# A minibinder for a Streptomyces DUF6406 protein

The target is a DUF6406 domain-containing protein from Streptomyces, possibly a single domain of it. Its site is a beta-sheet surface bordered by loops, which a 94-residue minibinder meets with a short strand, a loop and a helix. All structures and outcomes here are a model's predictions, plausible but unverified by experiment.

Target sequence: MSAAFSEIELRHAIPERRNGVRFILRYVKIPDEGPMTVSLTVVADEEAKYVLAVGETFSARGETWVVARADPTSGDARAVLRLMA

Starting binder: GKKLILGPADVSNFSKDDLEYFYRRDLEVMEEAKKEGFKPVPLTEFFDKNDNLIGVLPRFADSSDELYEEVKEAKEKDGIKRVTLRIPLFPLNQ

A model of the two together, with the target as the first chain:
Amino acid sequence: MSAAFSEIELRHAIPERRNGVRFILRYVKIPDEGPMTVSLTVVADEEAKYVLAVGETFSARGETWVVARADPTSGDARAVLRLMA
Amino acid sequence: GKKLILGPADVSNFSKDDLEYFYRRDLEVMEEAKKEGFKPVPLTEFFDKNDNLIGVLPRFADSSDELYEEVKEAKEKDGIKRVTLRIPLFPLNQ
């Protein structure tokens, strides 16, 4: 229950809203070398863009979020963000 | 090699405002894809009531208002129930 409440799933280009913040997954990138990353647009008071690997974090409106999972399969990008305590 | 994974977006029931937001972000994603060495090829896909793909056209709307009208007009045509926007990416280096 609490983990499901604290997570949001993103699909390409579809905004998800939580606590006055909009989260948009732009794409999942698999580089030639190095870890898979997600490109996010996060809109609160200002718009910020991030390129993050799984396990990396960002801040929005005083809260810290982590990229919990990313799924590049089937040509349908997905990512899960988790709100950290 | 390097891959950039997007996904389809079903815009059939987007409000005009939601489609404007989508359109602006879509343009940004295409520019970033170009910087990563890909050629984006934006398409509009049309589906019937049974989710069969029945048409594919290049997307050429010059504004979000124009895109909204294209989606609305498509849904008024016989047999079209769902409209999806997709951006296939092709590597520029061959």

Each variant changes the running best, initially the starting binder, and its changes carry forward only if it ranks higher.

## The strand's flanks and the middle of the helix

Carrying G7S, the binder is predicted to bind less well than the running best. Its loop residue Gly7 only grazes the target, whereas serine rests against target Asp76 and makes a backbone hydrogen bond to His12. Neighboring binder Leu6 loses its backbone bond to target Ala77, suggesting that a side chain here displaces the loop.

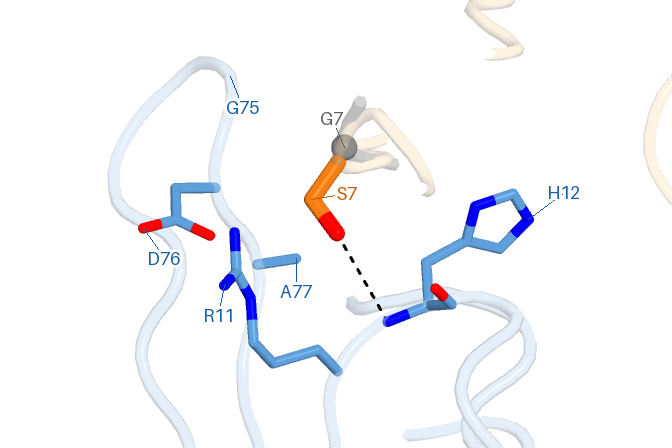
G7S near target His12, Asp76 and Ala77, with the old side chain gray, the new one orange and target residues blue. Dashes in these pictures mark polar contacts in a single prediction; only those that persist from model to model count as bonds in the text.

In the R25Q variant, the modelled interaction is greatly strengthened. Arg25, on the binder's helix, pairs with target Glu47 but lies close to the target's positive Arg26. Glutamine hydrogen-bonds to Arg26 and Thr41, probably turning a repulsive neighbor into a partner. This variant becomes the running best.

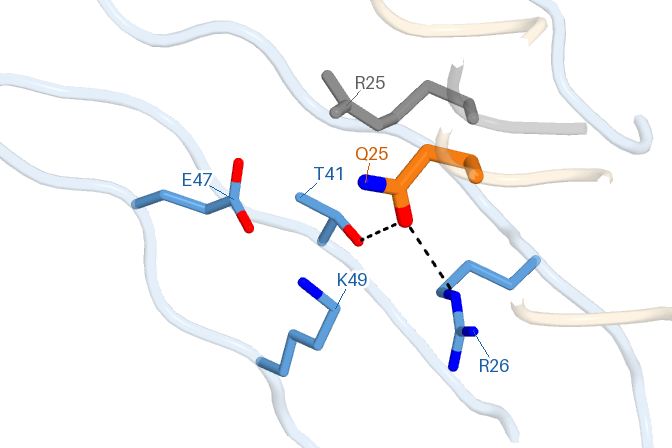
R25Q with target Arg26, Thr41 and Glu47.

Set against the running best, K2L/E28K is predicted to bind far worse. Leu2 keeps the backbone bond to target Asp32 and adds packing against Lys29. On the helix, Lys28 trades salt bridges with target Arg26 and Lys49 for one with Glu47. The charge reversal is a plausible cause, though it is not isolated.

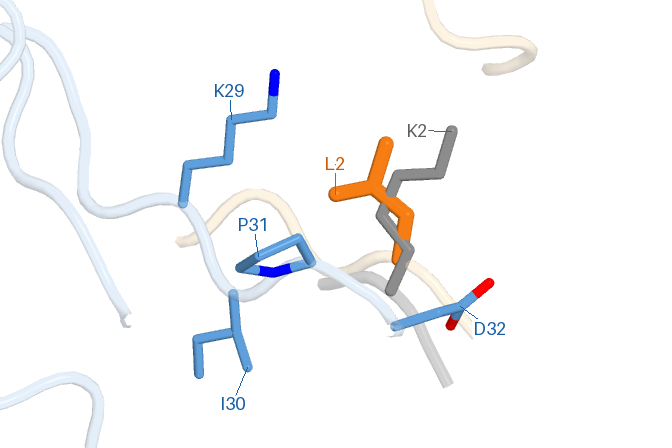
K2L beside target Lys29 and Asp32.

With L4V/Q25Y, predicted binding is severely impaired. Beforehand, binder Leu4 lies against target Tyr27 and Lys29, while binder Gln25 bonds to Arg26 and Thr41. The variant cannot be placed reliably on the target, so its contacts cannot show whether the shorter valine or bulkier tyrosine is responsible.

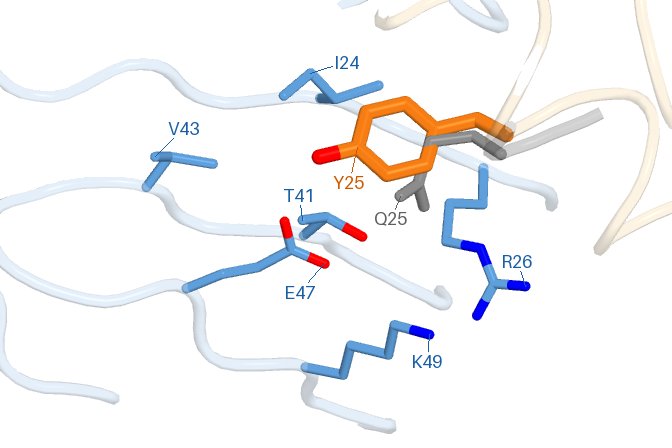
Q25Y with target Ile24, Arg26 and Thr41.

In the K2P variant, the computed interaction is strengthened, giving a new running best. Proline, just before the strand, makes little contact, and the backbone bond to target Asp32 passes from binder Lys2 to Gly1. These contacts do not clearly explain the gain, although removing a positive charge near target Lys29 may help.

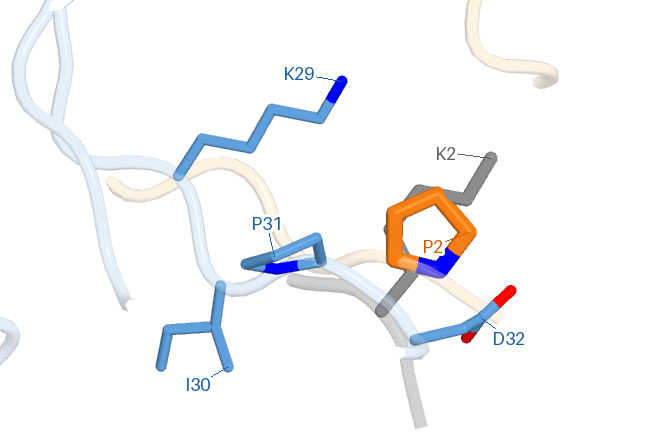
K2P alongside target Lys29, Ile30, Pro31 and Asp32.

## Nonpolar contacts of the strand, loop and helix

Compared with the running best, I5L/L6N is predicted to bind far worse. Leu5 retains the strand's backbone bond to target Val28, but its packing shifts from Val28 toward Ile30 and Gly75. Polar Asn6 loses leucine's contact with target Tyr27. Either change could account for the decline.

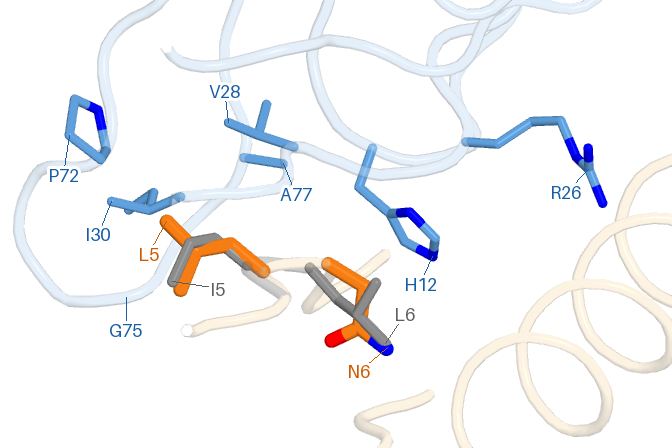
I5L/L6N among target His12, Val28, Ile30 and Pro72.

Carrying L6F/E28Q, the binder is sharply impaired in modelled binding. Phe6 keeps leucine's partners, including target His12 and Tyr27, while neutral Gln28 gives up the salt bridges to target Arg26 and Lys49. Lost charge pairing may be the cause, but a poor fit of the larger ring remains possible.

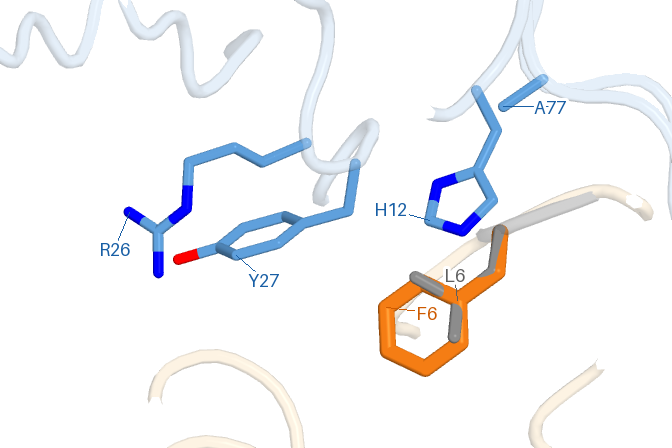
L6F near target His12 and Tyr27.

In the Y21F variant, the predicted interaction is essentially preserved. Without its hydroxyl, this helix residue loses a hydrogen bond to target Glu47, but still covers Arg22, Ile24 and Val43 and now reaches Thr41. The hydroxyl appears dispensable, and the running best stands.

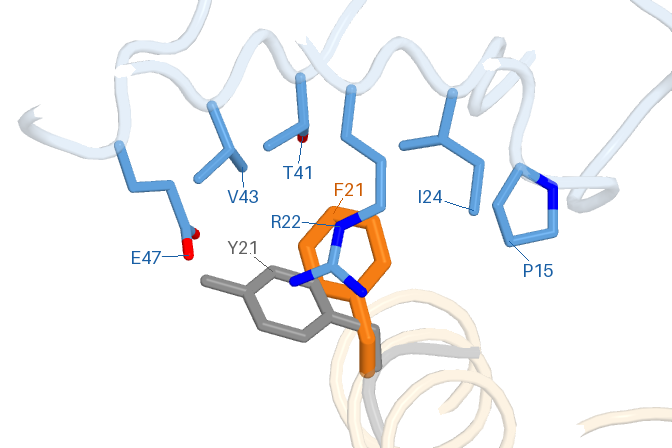
Y21F with target Arg22, Ile24, Val43 and Glu47.

Against the running best, L6D is computed to bind far worse. Aspartate keeps the backbone bonds to target Asp76 and Ala77 but loses contact with Tyr27, as asparagine does. A short, charged side chain probably suits this aromatic neighbor poorly and is costly to strip of water.

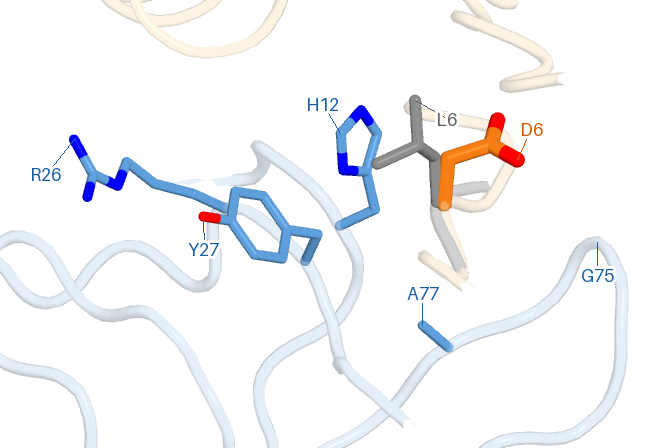
L6D near target His12, Tyr27 and Ala77.

With F14Y/V29I, expected binding is impaired. On the helix, Ile29 meets target Arg26 and Tyr27 just as valine does. In the loop, Tyr14 exchanges packing against target Ile14 and Pro15 for a hydrogen bond to the Ala13 backbone. This pair alone cannot apportion the loss.

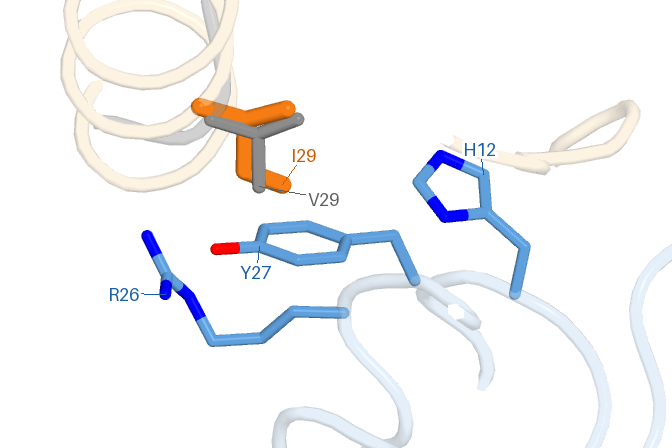
V29I beside target Arg26 and Tyr27.

In the I5M variant, the modelled interaction is greatly weakened. Methionine still touches target Val28 and Pro72 but reaches Ser74 in place of Ala77, and binder Phe14 loses contact with target Ile14. The longer, flexible side chain may fit poorly against this target loop.

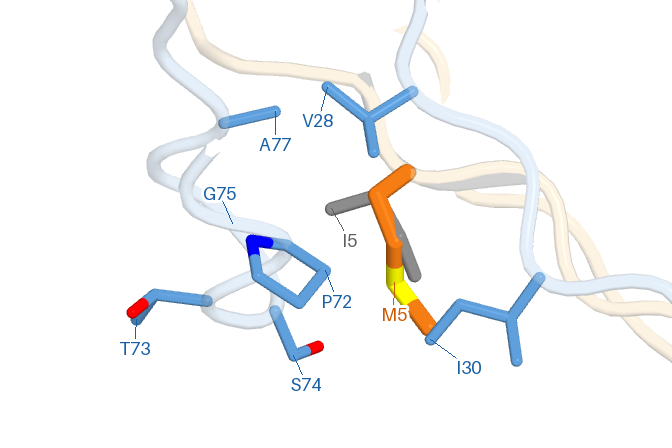
I5M among target Val28, Pro72, Ser74 and Ala77.

Compared with the running best, F14Y alone is predicted to bind worse. Tyrosine again bonds to the backbone of target Ala13, this time keeping Pro15 but still losing Ile14. The polar bond apparently does not repay the lost packing, which could also explain the F14Y/V29I result.

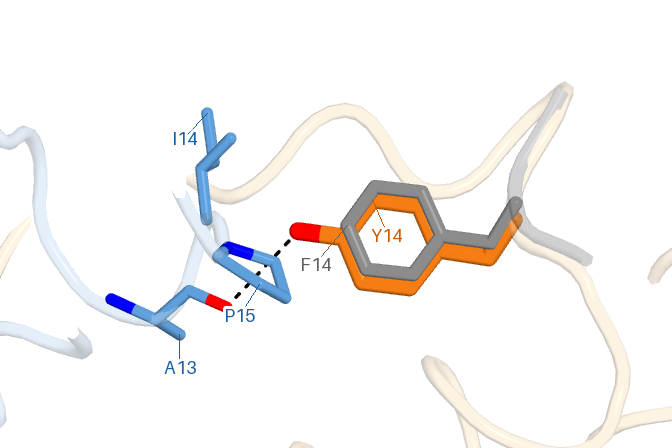
F14Y beside target Ala13, Ile14 and Pro15.

Carrying Y21F/F22A, the binder improves in predicted binding and becomes the running best. Phe21 again loses the Glu47 bond and gains target Thr41, and now also meets Pro15. Ala22 largely withdraws from target Ala13. Since Y21F alone is neutral, the gain seems to need F22A, perhaps because removing one ring lets its neighbor settle.

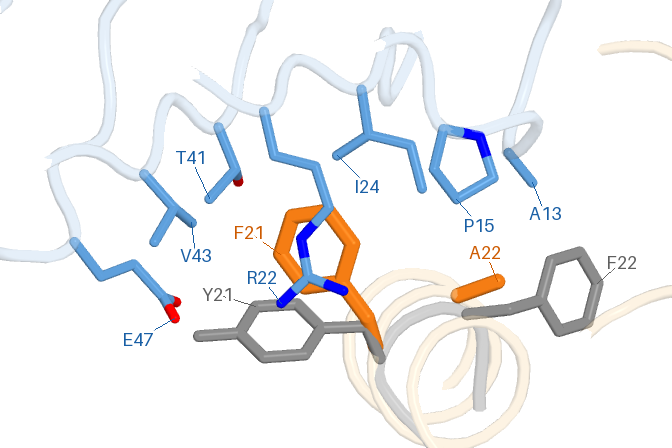
Y21F/F22A with target Ala13, Pro15, Ile24 and Thr41.

## Polar contacts of the loop and helix

In the G7H/E28D variant, the computed interaction is weakened. Asp28 keeps the salt bridges to target Arg26 and Lys49. Unlike glycine, His7 lies against target Arg11, His12 and Asp76, but binder Leu6 loses its backbone bond to Ala77. The parallel with G7S implicates position 7 without clearing the shorter Asp28.

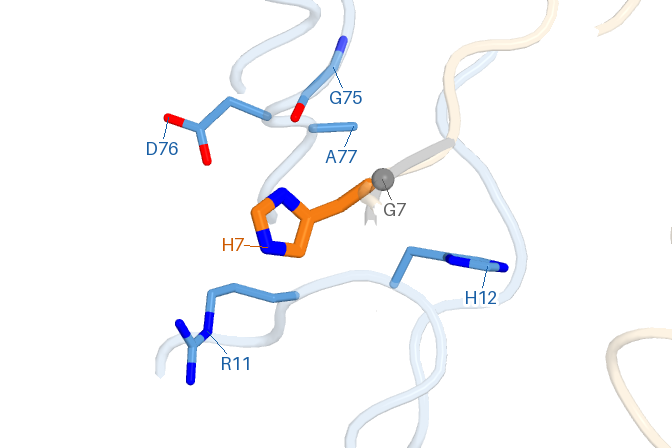
G7H near target Arg11, His12, Asp76 and Ala77.

Set against the running best, D26M is about equivalent in predicted binding. This helix position exchanges a hydrogen bond to target His12 for nonpolar contact with Ala13, and the two may roughly balance.

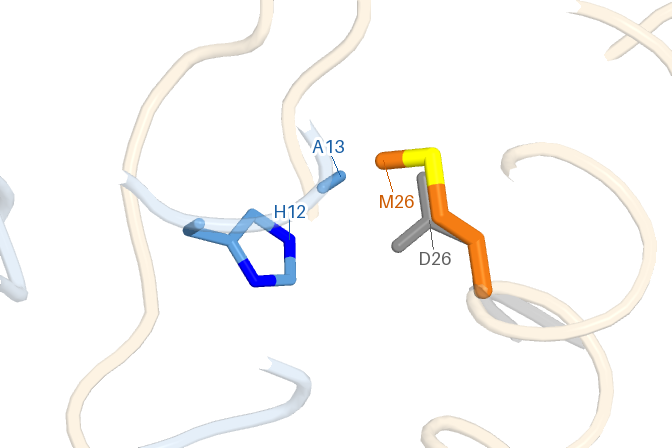
D26M beside target His12 and Ala13.

With D17E/R24T, modelled binding is nearly unchanged. The longer Glu17 pairs with target Arg17 as well as Arg22, although binder Asp18 loses its bridge to Arg22. Thr24 gives up both arginine's attraction to target Glu47 and its unfavorable proximity to Lys49. Gains and losses plausibly cancel.

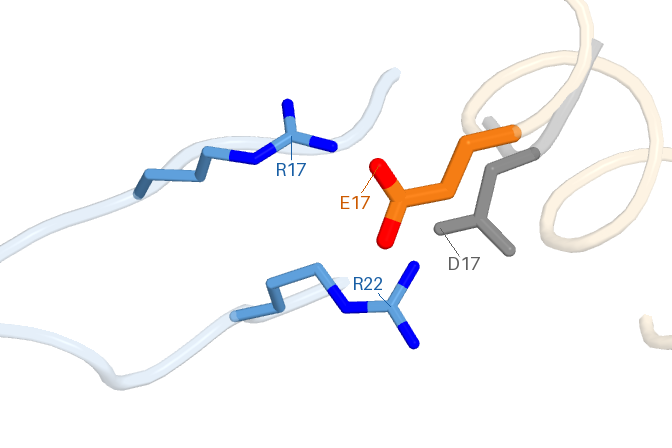
D17E with target Arg17 and Arg22.

## The N-terminus and paired strand

In the P2S variant, the expected interaction is about the same. Where proline only brushes the target, serine contacts Pro31 and restores this position's backbone bond to Asp32. Proline's rigidity therefore seems unnecessary for its advantage over lysine.

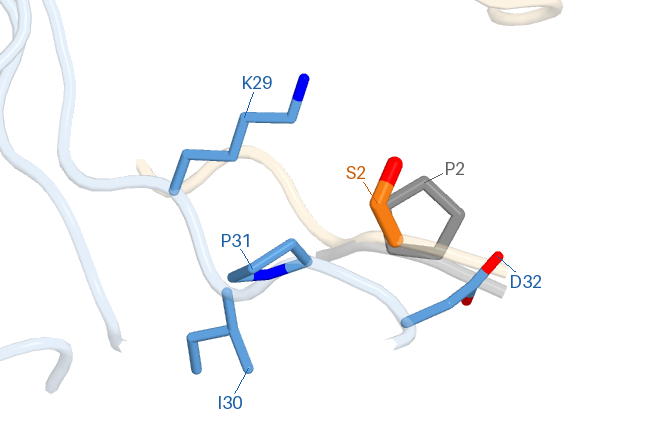
P2S alongside target Pro31 and Asp32.

Compared with the running best, I5A is predicted to bind about equally well. Alanine keeps the backbone bond to target Val28 and the contact with Pro72, while losing packing against Val28 and Ala77. Taken with I5M, this suggests that the position tolerates a smaller side chain more readily than a longer one.

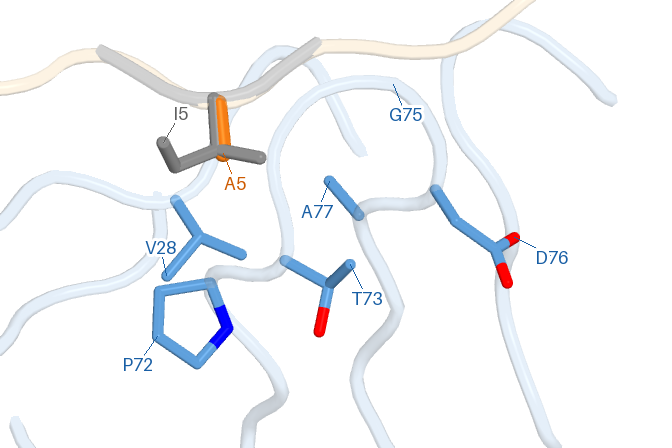
I5A among target Val28, Pro72 and Ala77.

## The whole interface

The best design overall carries K2P/Y21F/F22A/R25Q. It is predicted to bind far better than the start, and its interface is modelled with confidence.

Final binder: GPKLILGPADVSNFSKDDLEFAYRQDLEVMEEAKKEGFKPVPLTEFFDKNDNLIGVLPRFADSSDELYEEVKEAKEKDGIKRVTLRIPLFPLNQ

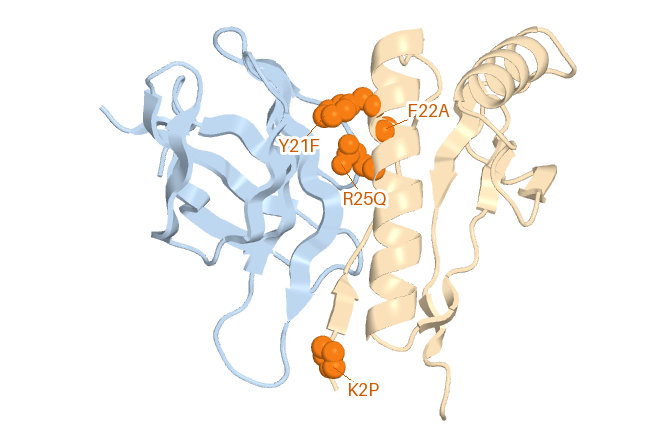
The final complex, with the target pale blue, the binder pale orange and side chains that differ from the start as orange spheres.

The predictions favor a binder whose strand pairs, through the backbone of positions 3 and 5, with target Ile30 and Val28. Isoleucine or alanine serves at position 5, and proline or serine at 2. In the loop, they favor leucine at 6 against target His12 and Tyr27, glycine at 7, and phenylalanine at 14 against target Ile14 and Pro15.

On the helix, they favor phenylalanine at 21 beside a small residue at 22 and, most clearly, neutral glutamine at 25, hydrogen-bonded to target Arg26 and Thr41. Acidic residues at 17, 18, 28, 32 and 36 complement the target's arginines and lysines, though no variant isolates their contributions.

The predictions argue against arginine at 25, methionine at 5, aspartate at 6, tyrosine at 14 and adding a side chain at 7. With less certainty, they also argue against removing the negative charge at 28.